Client: A phenylalanine sits on a loop of my target, beside a helix bearing both hydrophobic and polar side chains. The target is a PD-(D/E)XK nuclease superfamily protein from Microbulbifer, possibly just one domain of it.

The target sequence is: MTFATMAQYVEKNLADDTARYLNGRSNSFSGYFGLNNYFNEDTVKTVMSRLLTEWIAANDTEETAMVFSELHYTGFDNRADIGVVYLTENGRTAPTKTLYIELKTDFSVDSVNGDVNILDLIAGAGNSPITSAYAFYTVFEGQEGWTRYIEAPTQPNVHTVGIPVTSP

My starting design, a 71-residue minibinder, is: GEEERKKRFRELYIGIDKKYFEEIIDLVVDDDLSQMEALMEIAKLIKDFSKKEKNLVYALLRKMYKALAAE

Folding the sequences together gives this model.
């Protein structure tokens, strides 16, 4: 519920806020679309972290959620691009719930399916650390048809979200 | 049984060193390992693989575990 609302906030705002981030650097990027080199993973990830932090500040009255970059899946060597961790009230025990996010910005069916596959595998295992997980990917103009090759997750707490990158 | 599972999973072979592929199958079919325990051992086994190679392994593993769940 809370994690789904966070993901919807990201889905709604990510492309526009990334474009604003980039356009604030140069007037030559006004109306900027389809420039894959400027929608790189680190830039989009920075904007996504800001959106999550904004949502938490506005909506989490307990202030118990923390946003991390490169968060290990608990008990596992792999890292997610972004994690949102809820701690216990005293903050001294293991997280009570965790959102894991994988992000791809240079759309490739194989790369997105790699994210879907590892999320599904970890989520389907016993004692999984995943409360909710999202594989986000950007879709540039002309690439919309390739999204049909992205595999559907089998676990109910794993989701895919395509973010169209178009003109405002 | 185990040998029938191994035979079936060998048909999925694609794009990685065959020694590592056989070790992955052995971990997946080991009845003494949970899925999480097997995934942890596989992660150690492939830690130095390229991102492309790791993605191939994840795709293979998803097919294997899907097949096991259908049994």
């Amino acid at each position: 519920m809370t994690f789904a609302t966070m993901a919807q906030y990201v889905e709604k705002n990510l492309a526009d806020d990334t474009a604003r981030y980039l356009n604030g650097r140069s007037n030559s990027f006004s109306g900027y679309f389809g420039l894959n080199n400027y929608f790189n993973e680190d830039t989009v990830k920075t904007v996504m972290s800001r959106l999550l932090t904004e949502w938490i500040a506005a909506n989490d009255t307990e202030e118990t959620a923390m946003v991390f970059s490169e968060l290990h899946y608990t008990g596992f060597d792999n890292r997610a691009d972004i994690g949102v961790v809820y701690l216990t009230e005293n903050g001294r025990t293991a997280p009570t719930k965790t959102l894991y996010i994988e992000l791809k910005t240079d759309f490739s069916v194989d790369s997105v399916n790699g994210d879907v596959n590892i999320l599904d595998l970890i989520a389907g295992a016993g004692n999984s650390p995943i409360t909710s997980a999202y594989a986000f990917y950007t879709v540039f103009e002309g690439q919309e048809g390739w999204t049909r090759y992205i595999e559907a997750p089998t676990q109910p707490n794993v989701h895919t979200v395509g973010i169209p990158v178009t003109s405002p | 049984g185990e040998e029938e599972r191994k035979k079936r999973f060998r048909e999925l072979y694609i794009g990685i060193d065959k020694k590592y592929f056989e070790e992955i199958i052995d971990l997946v079919v080991d009845d003494d390992l949970s899925q999480m325990e097997a995934l942890m051992e596989i992660a150690k086994l492939i830690k130095d693989f390229s991102k492309k190679e790791k993605n191939l392994v994840y795709a293979l593993l998803r097919k294997m575990y899907k097949a096991l769940a259908a049994e």

How do the two meet?

Consultant: Every structure and outcome here comes from computation, not from measurement. The binder uses its third and fourth helices. Helix 3 lies against that phenylalanine, the target's F76, and against G75, L121 and A125. Helix 4 follows the target helix from G114 to L121 and reaches N78, E151 and A152 in nearby loops.

Client: What happens with Q35E and A43M together, both in the binder's helix 3?

Consultant: Predicted binding is much stronger. A43 touches only the target's F76, whereas M43 also reaches N78 and I118. E35 stays against the target's A125 but loses the hydrogen bond Q35 makes to the L121 backbone, and the binder's M36 gains contact with F76 and S128. The long, flexible methionine plausibly fills space that alanine leaves empty, though neither substitution can be credited alone. This variant becomes the running best.

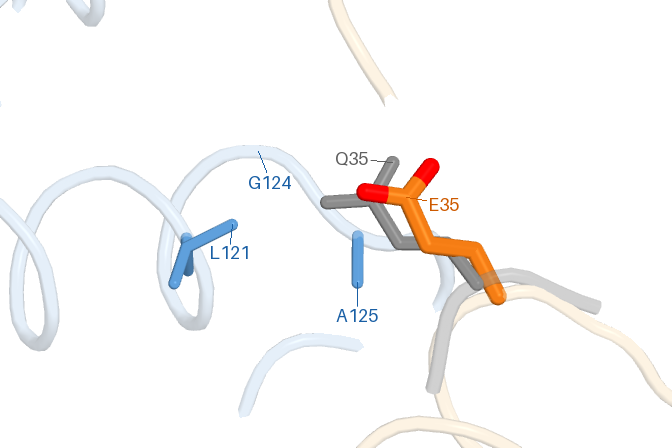
Q35E is shown near the target's L121, G124 and A125, with the old side chain gray, the new one orange and target residues blue. Only one of the repeated predictions is pictured each time, with dashes for its possible hydrogen bonds; the text counts only contacts that most of the models share.

Client: And R62Y, in helix 4?

Consultant: That variant is far less likely to bind, by the model. The binder's R62 hydrogen-bonds to the target's N117, touches L121, and forms salt bridges with D120 and E151. With tyrosine, the binder has no reliable placement, so there are no new contacts to read. A neutral ring cannot make those salt bridges, which is a likely cause. R62 stays.

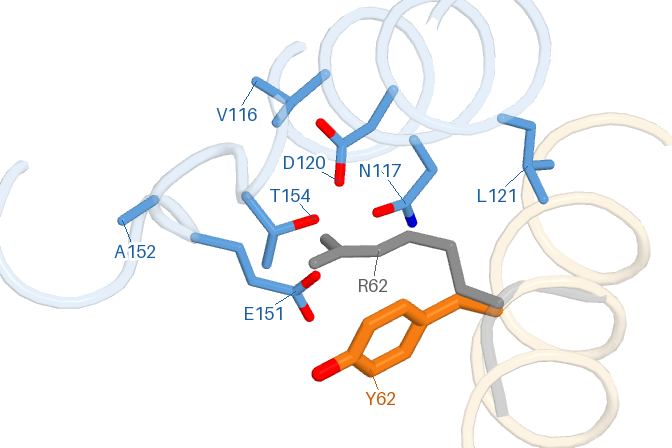
R62Y is laid onto the earlier design's pose, near the target's N117, D120, L121 and E151.

Client: How does E35F fare in helix 3?

Consultant: It makes predicted binding much weaker. E35 touches only the target's A125, while F35 spreads over L121, G124 and A125. Elsewhere, the binder's M36 trades S128 for N127, and M43 loses F76. The ring may gain its contacts at the cost of how its neighbors sit, so a residue touching more of the target need not help. E35 is kept.

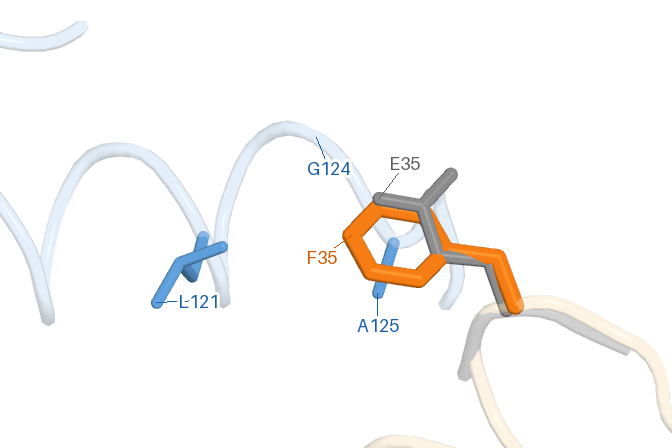
E35F is shown beside the target's L121, G124 and A125.

Client: What about L56D, in helix 4?

Consultant: Predicted binding is stronger, and this becomes the running best. Neither leucine nor aspartate here touches the target consistently. The binder's Y58 does recover a hydrogen bond to the target's N78, one also seen in the starting design. A small shift in how the helix sits could be responsible, but the contacts offer no direct explanation.

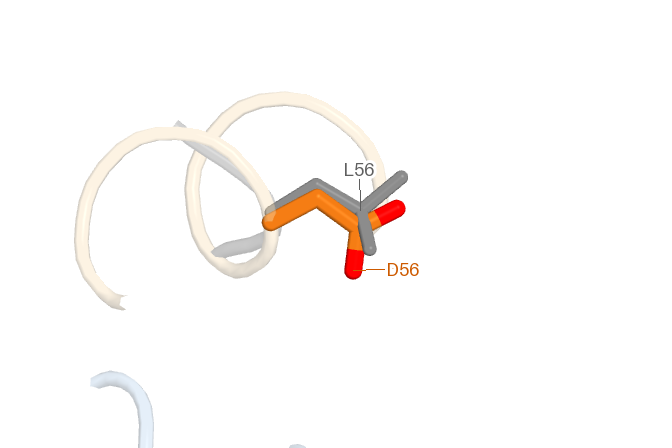
L56D is shown with no target residue close enough to be drawn.

Client: What does E41K do in helix 3?

Consultant: It leaves predicted binding essentially unchanged. Neither side chain has a lasting contact with the target, which probably explains why reversing the charge matters so little. The running best keeps E41.

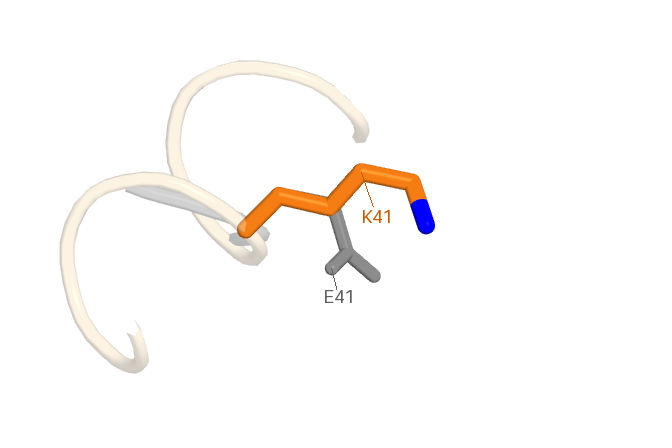
E41K is shown with no target residue near enough to appear.

Client: And its neighbor, with M40Q?

Consultant: By the model, this variant is more likely to bind. M40 rests against the target's G75 and F76. Q40 keeps both contacts and adds a hydrogen bond to the G75 backbone. Glutamine has about the reach of methionine but ends in an amide, which seems to suit a loop with an accessible backbone. Q40 joins E35, M43 and D56 in the running best.

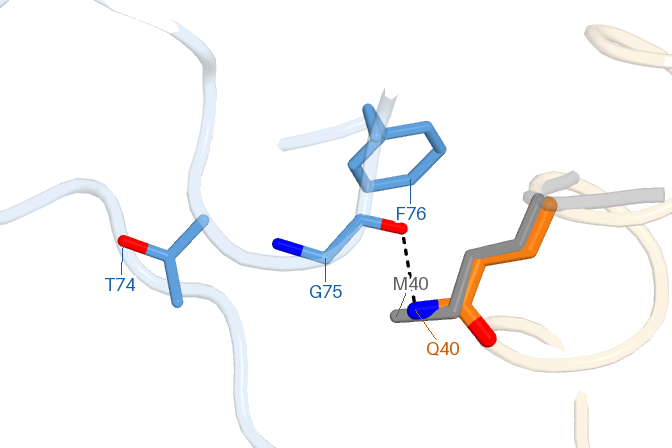
M40Q is shown against the target's T74, G75 and F76.

Client: What comes of pairing M43Y in helix 3 with N55H in helix 4?

Consultant: The pair is much less likely to bind, by the model. In the running best, M43 lies against the target's F76, N78 and I118, and N55 against G114. The variant settles into no dependable position. Both substitutions bring in rigid rings that could crowd a close fit, but I cannot tell whether one or both are responsible. Neither is kept.

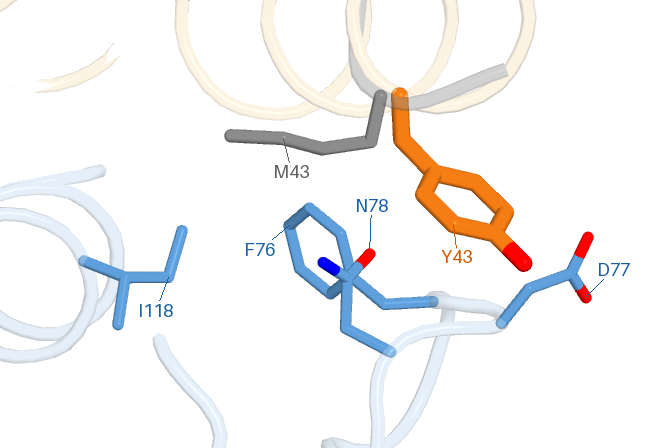
M43Y is laid onto the earlier design's pose, near the target's F76, D77, N78 and I118.

Client: How about L61Q, in helix 4?

Consultant: Predicted binding becomes far weaker. Both side chains touch the target's L121, but the surroundings rearrange. The binder's Y58 and R62 now touch L121 too, and L39 reaches I122. Meanwhile, Y58 loses G114 and its hydrogen bond to N78, and M36 loses S128. Unlike the backbone that Q40 meets, a leucine side chain offers an amide no hydrogen-bonding partner, so this spot probably needs a hydrophobic residue. L61 stays.

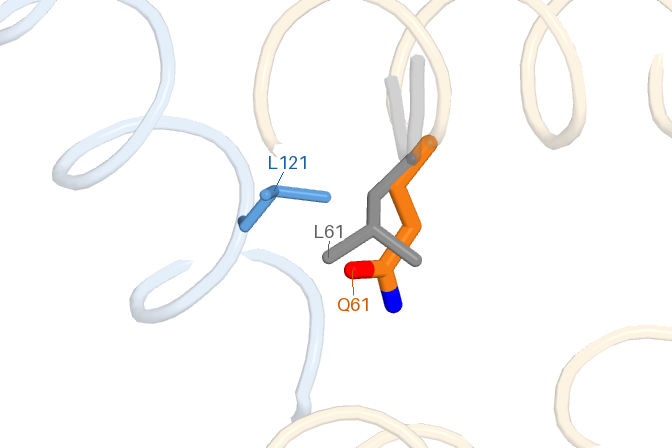
L61Q is shown next to the target's L121.

Client: What is the result of M36E, in helix 3?

Consultant: The variant is far less likely to bind, by the model. M36 touches the target's F76, A125 and S128. E36 keeps the first two and swaps S128 for N127, to which it hydrogen-bonds. The binder's M43 loses F76, while L39 picks up I122 and Y58 picks up L121. The new bond probably cannot repay the cost of holding a charge against a nonpolar patch. M36 remains.

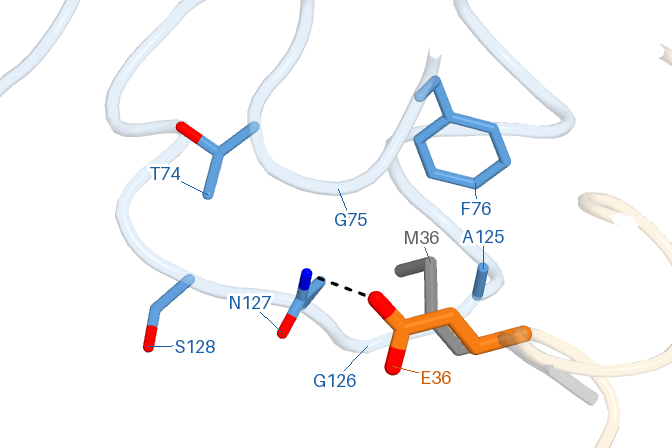
M36E is shown among the target's F76, A125, N127 and S128.

Client: What does R62Y do now that the binder carries D56 and Q40?

Consultant: Predicted binding is much weaker here too. This time the binder can be placed, and Y62 touches only the target's T154. Gone are arginine's salt bridges with D120 and E151 and its hydrogen bonds to N117 and the A152 backbone. The binder's Y58 also loses its bond to N78. This supports the idea that the acidic patch needs a positively charged hydrogen-bond donor. R62 is retained.

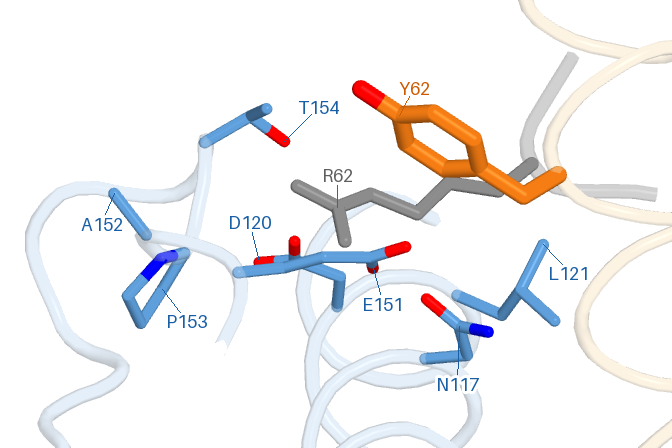
R62Y is shown near the target's N117, D120, E151, A152 and T154.

Client: And R62M with Y65W, both in helix 4?

Consultant: By the model, that combination is much less likely to bind. R62 has the polar network just described, while Y65 only grazes the target's L121. The variant yields no trustworthy arrangement with the target. Methionine is long and flexible but uncharged, so the result fits a need for arginine, although the bulkier tryptophan may contribute. The running best is unchanged.

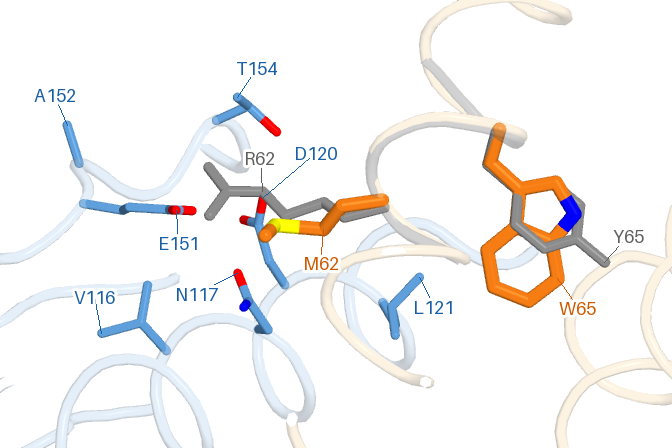
The R62M and Y65W variant is laid onto the earlier design's pose, near the target's N117, D120, L121 and E151.

Client: Where does L39Y, in helix 3, leave things?

Consultant: It leaves predicted binding far weaker. L39 sits against both F76 and L121 of the target, linking the loop to the helix, and with tyrosine the binder's position becomes uncertain. I infer that a large ring with a hydroxyl fits this hydrophobic space poorly. L39 stays.

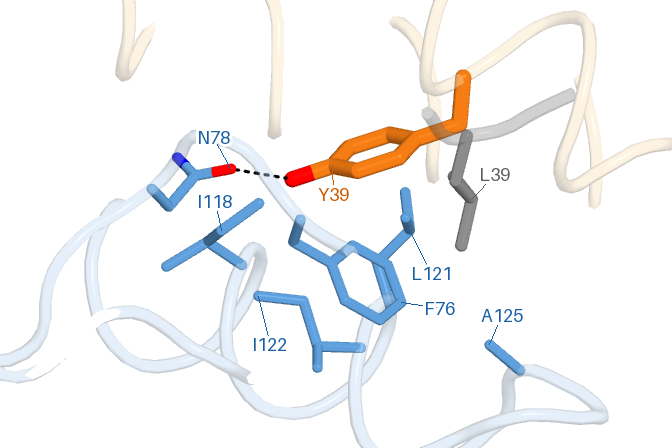
L39Y is shown among the target's F76, I118, L121 and I122.

Client: What about E35N in helix 3 together with R62E in helix 4?

Consultant: This variant is far less likely to bind, by the model. It finds no reliable placement to compare with E35's contact on the target's A125 or with R62's network. Glutamate at 62 would face the target's acidic D120 and E151, turning attraction into repulsion. That is a plausible cause, but the effect of E35N cannot be separated out. Both are dropped.

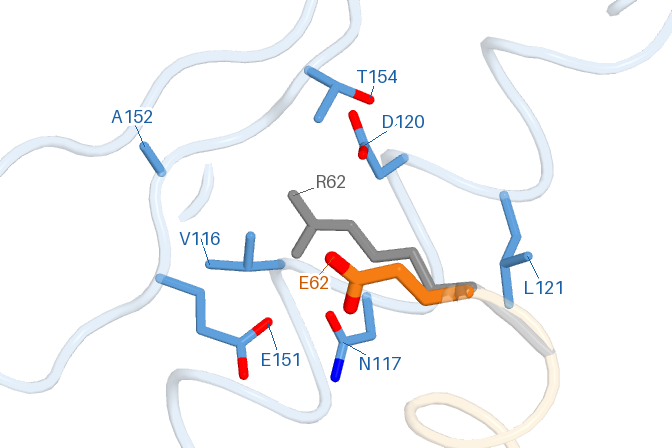
R62E is laid onto the earlier design's pose, near the target's N117, D120, E151 and A152.

Client: How does Y58L turn out, in helix 4?

Consultant: Much weaker binding is predicted. Y58 hydrogen-bonds to the target's N78 and lies against G114 and I118. L58 keeps I118 but otherwise touches N117 and L121. Around it, the binder's M43 loses N78, N55 leaves G114 to hydrogen-bond with the D110 backbone, L39 gains I122 and R62 gains L121. Even though the binder's K51 is no longer close to the like-charged K104, the new arrangement does not compensate. Tyrosine appears to suit this spot by combining a broad ring with a hydroxyl that reaches N78, and it is kept.

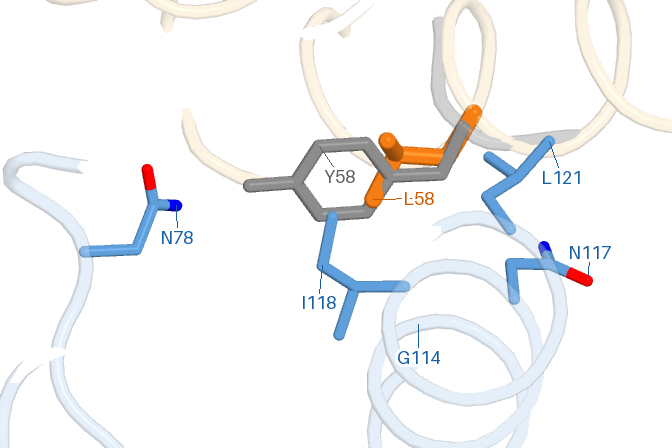
Y58L is shown among the target's N78, G114, N117, I118 and L121.

Client: And L39I, in helix 3?

Consultant: Predicted binding is far weaker. I39 touches the target's F76 and L121 just as leucine does, so its own contacts do not explain the result. The binder's M43 exchanges N78 for I122, and Y58 loses G114. Isoleucine branches closer to the backbone and may shift the helix. Taken with L39Y, this suggests that the position depends on shape as well as hydrophobicity. L39 remains.

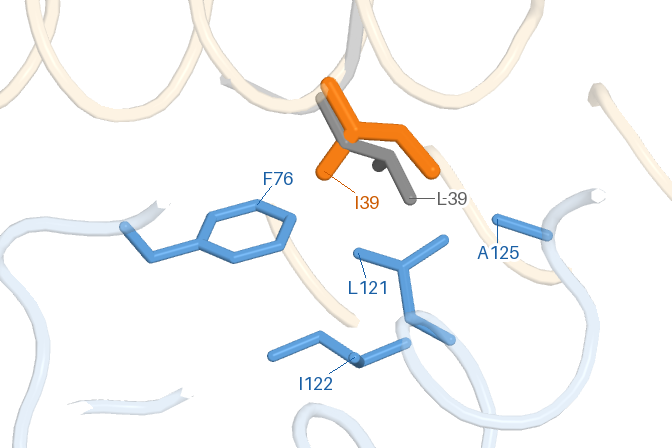
L39I is shown near the target's F76, L121, I122 and A125.

Client: What happens with M36T, also in helix 3?

Consultant: It is less likely to bind, by the model, though the drop is smaller than with M36E. T36 hydrogen-bonds to the backbone of the target's A125 but gives up methionine's packing against F76, A125 and S128. Both replacements gain a hydrogen bond and still lose ground, which suggests that long, nonpolar coverage matters more here. M36 is kept.

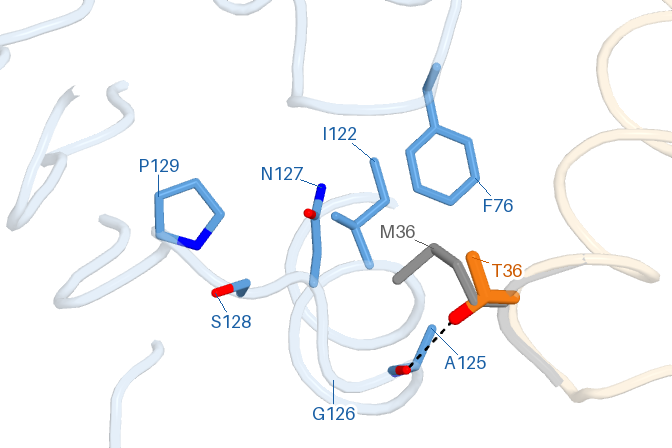
M36T is shown near the target's F76, A125, N127 and S128.

Client: Which design comes out best overall?

Consultant: The one carrying Q35E, M40Q, A43M and L56D. Its predicted binding is much stronger than the starting design's, and its interface is modelled with confidence.

Its sequence is: GEEERKKRFRELYIGIDKKYFEEIIDLVVDDDLSEMEALQEIMKLIKDFSKKEKNDVYALLRKMYKALAAE

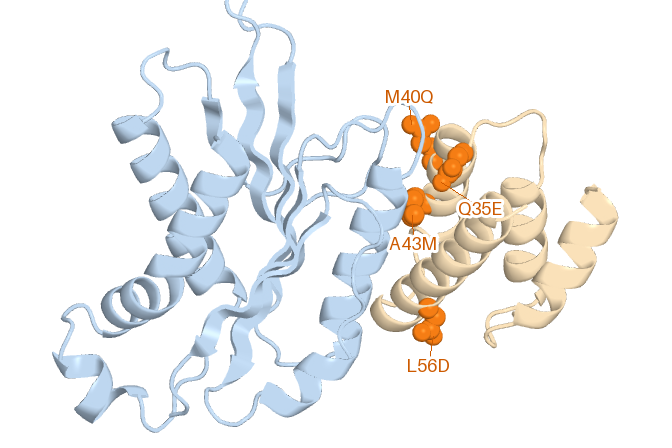
The whole final complex is shown with the target pale blue, the binder pale orange and the side chains that differ from the start as orange spheres.

Client: So what does this target want from a binder?

Consultant: The predictions favor hydrophobic side chains of the proper shape around the target's F76, I118, L121 and A125: methionine at binder position 36 and leucine at 39 and 61. Methionine at 43 and glutamate at 35 are favored as a pair. Polar groups do well where they have a partner, with Q40 at the G75 backbone, Y58 at N78, and R62 among N117, D120, E151 and A152. Away from the interface, D56 is favored for unclear reasons, and 41 tolerates either glutamate or lysine.

The predictions argue against rings at 35 and 39, isoleucine at 39, rings at 43 and 55 together, polar replacements at 36 and 61, leucine at 58, and giving up the arginine at 62. They favor an added hydrogen bond when the existing packing survives, as with Q40, but not when it displaces the binder's hydrophobic cover of F76.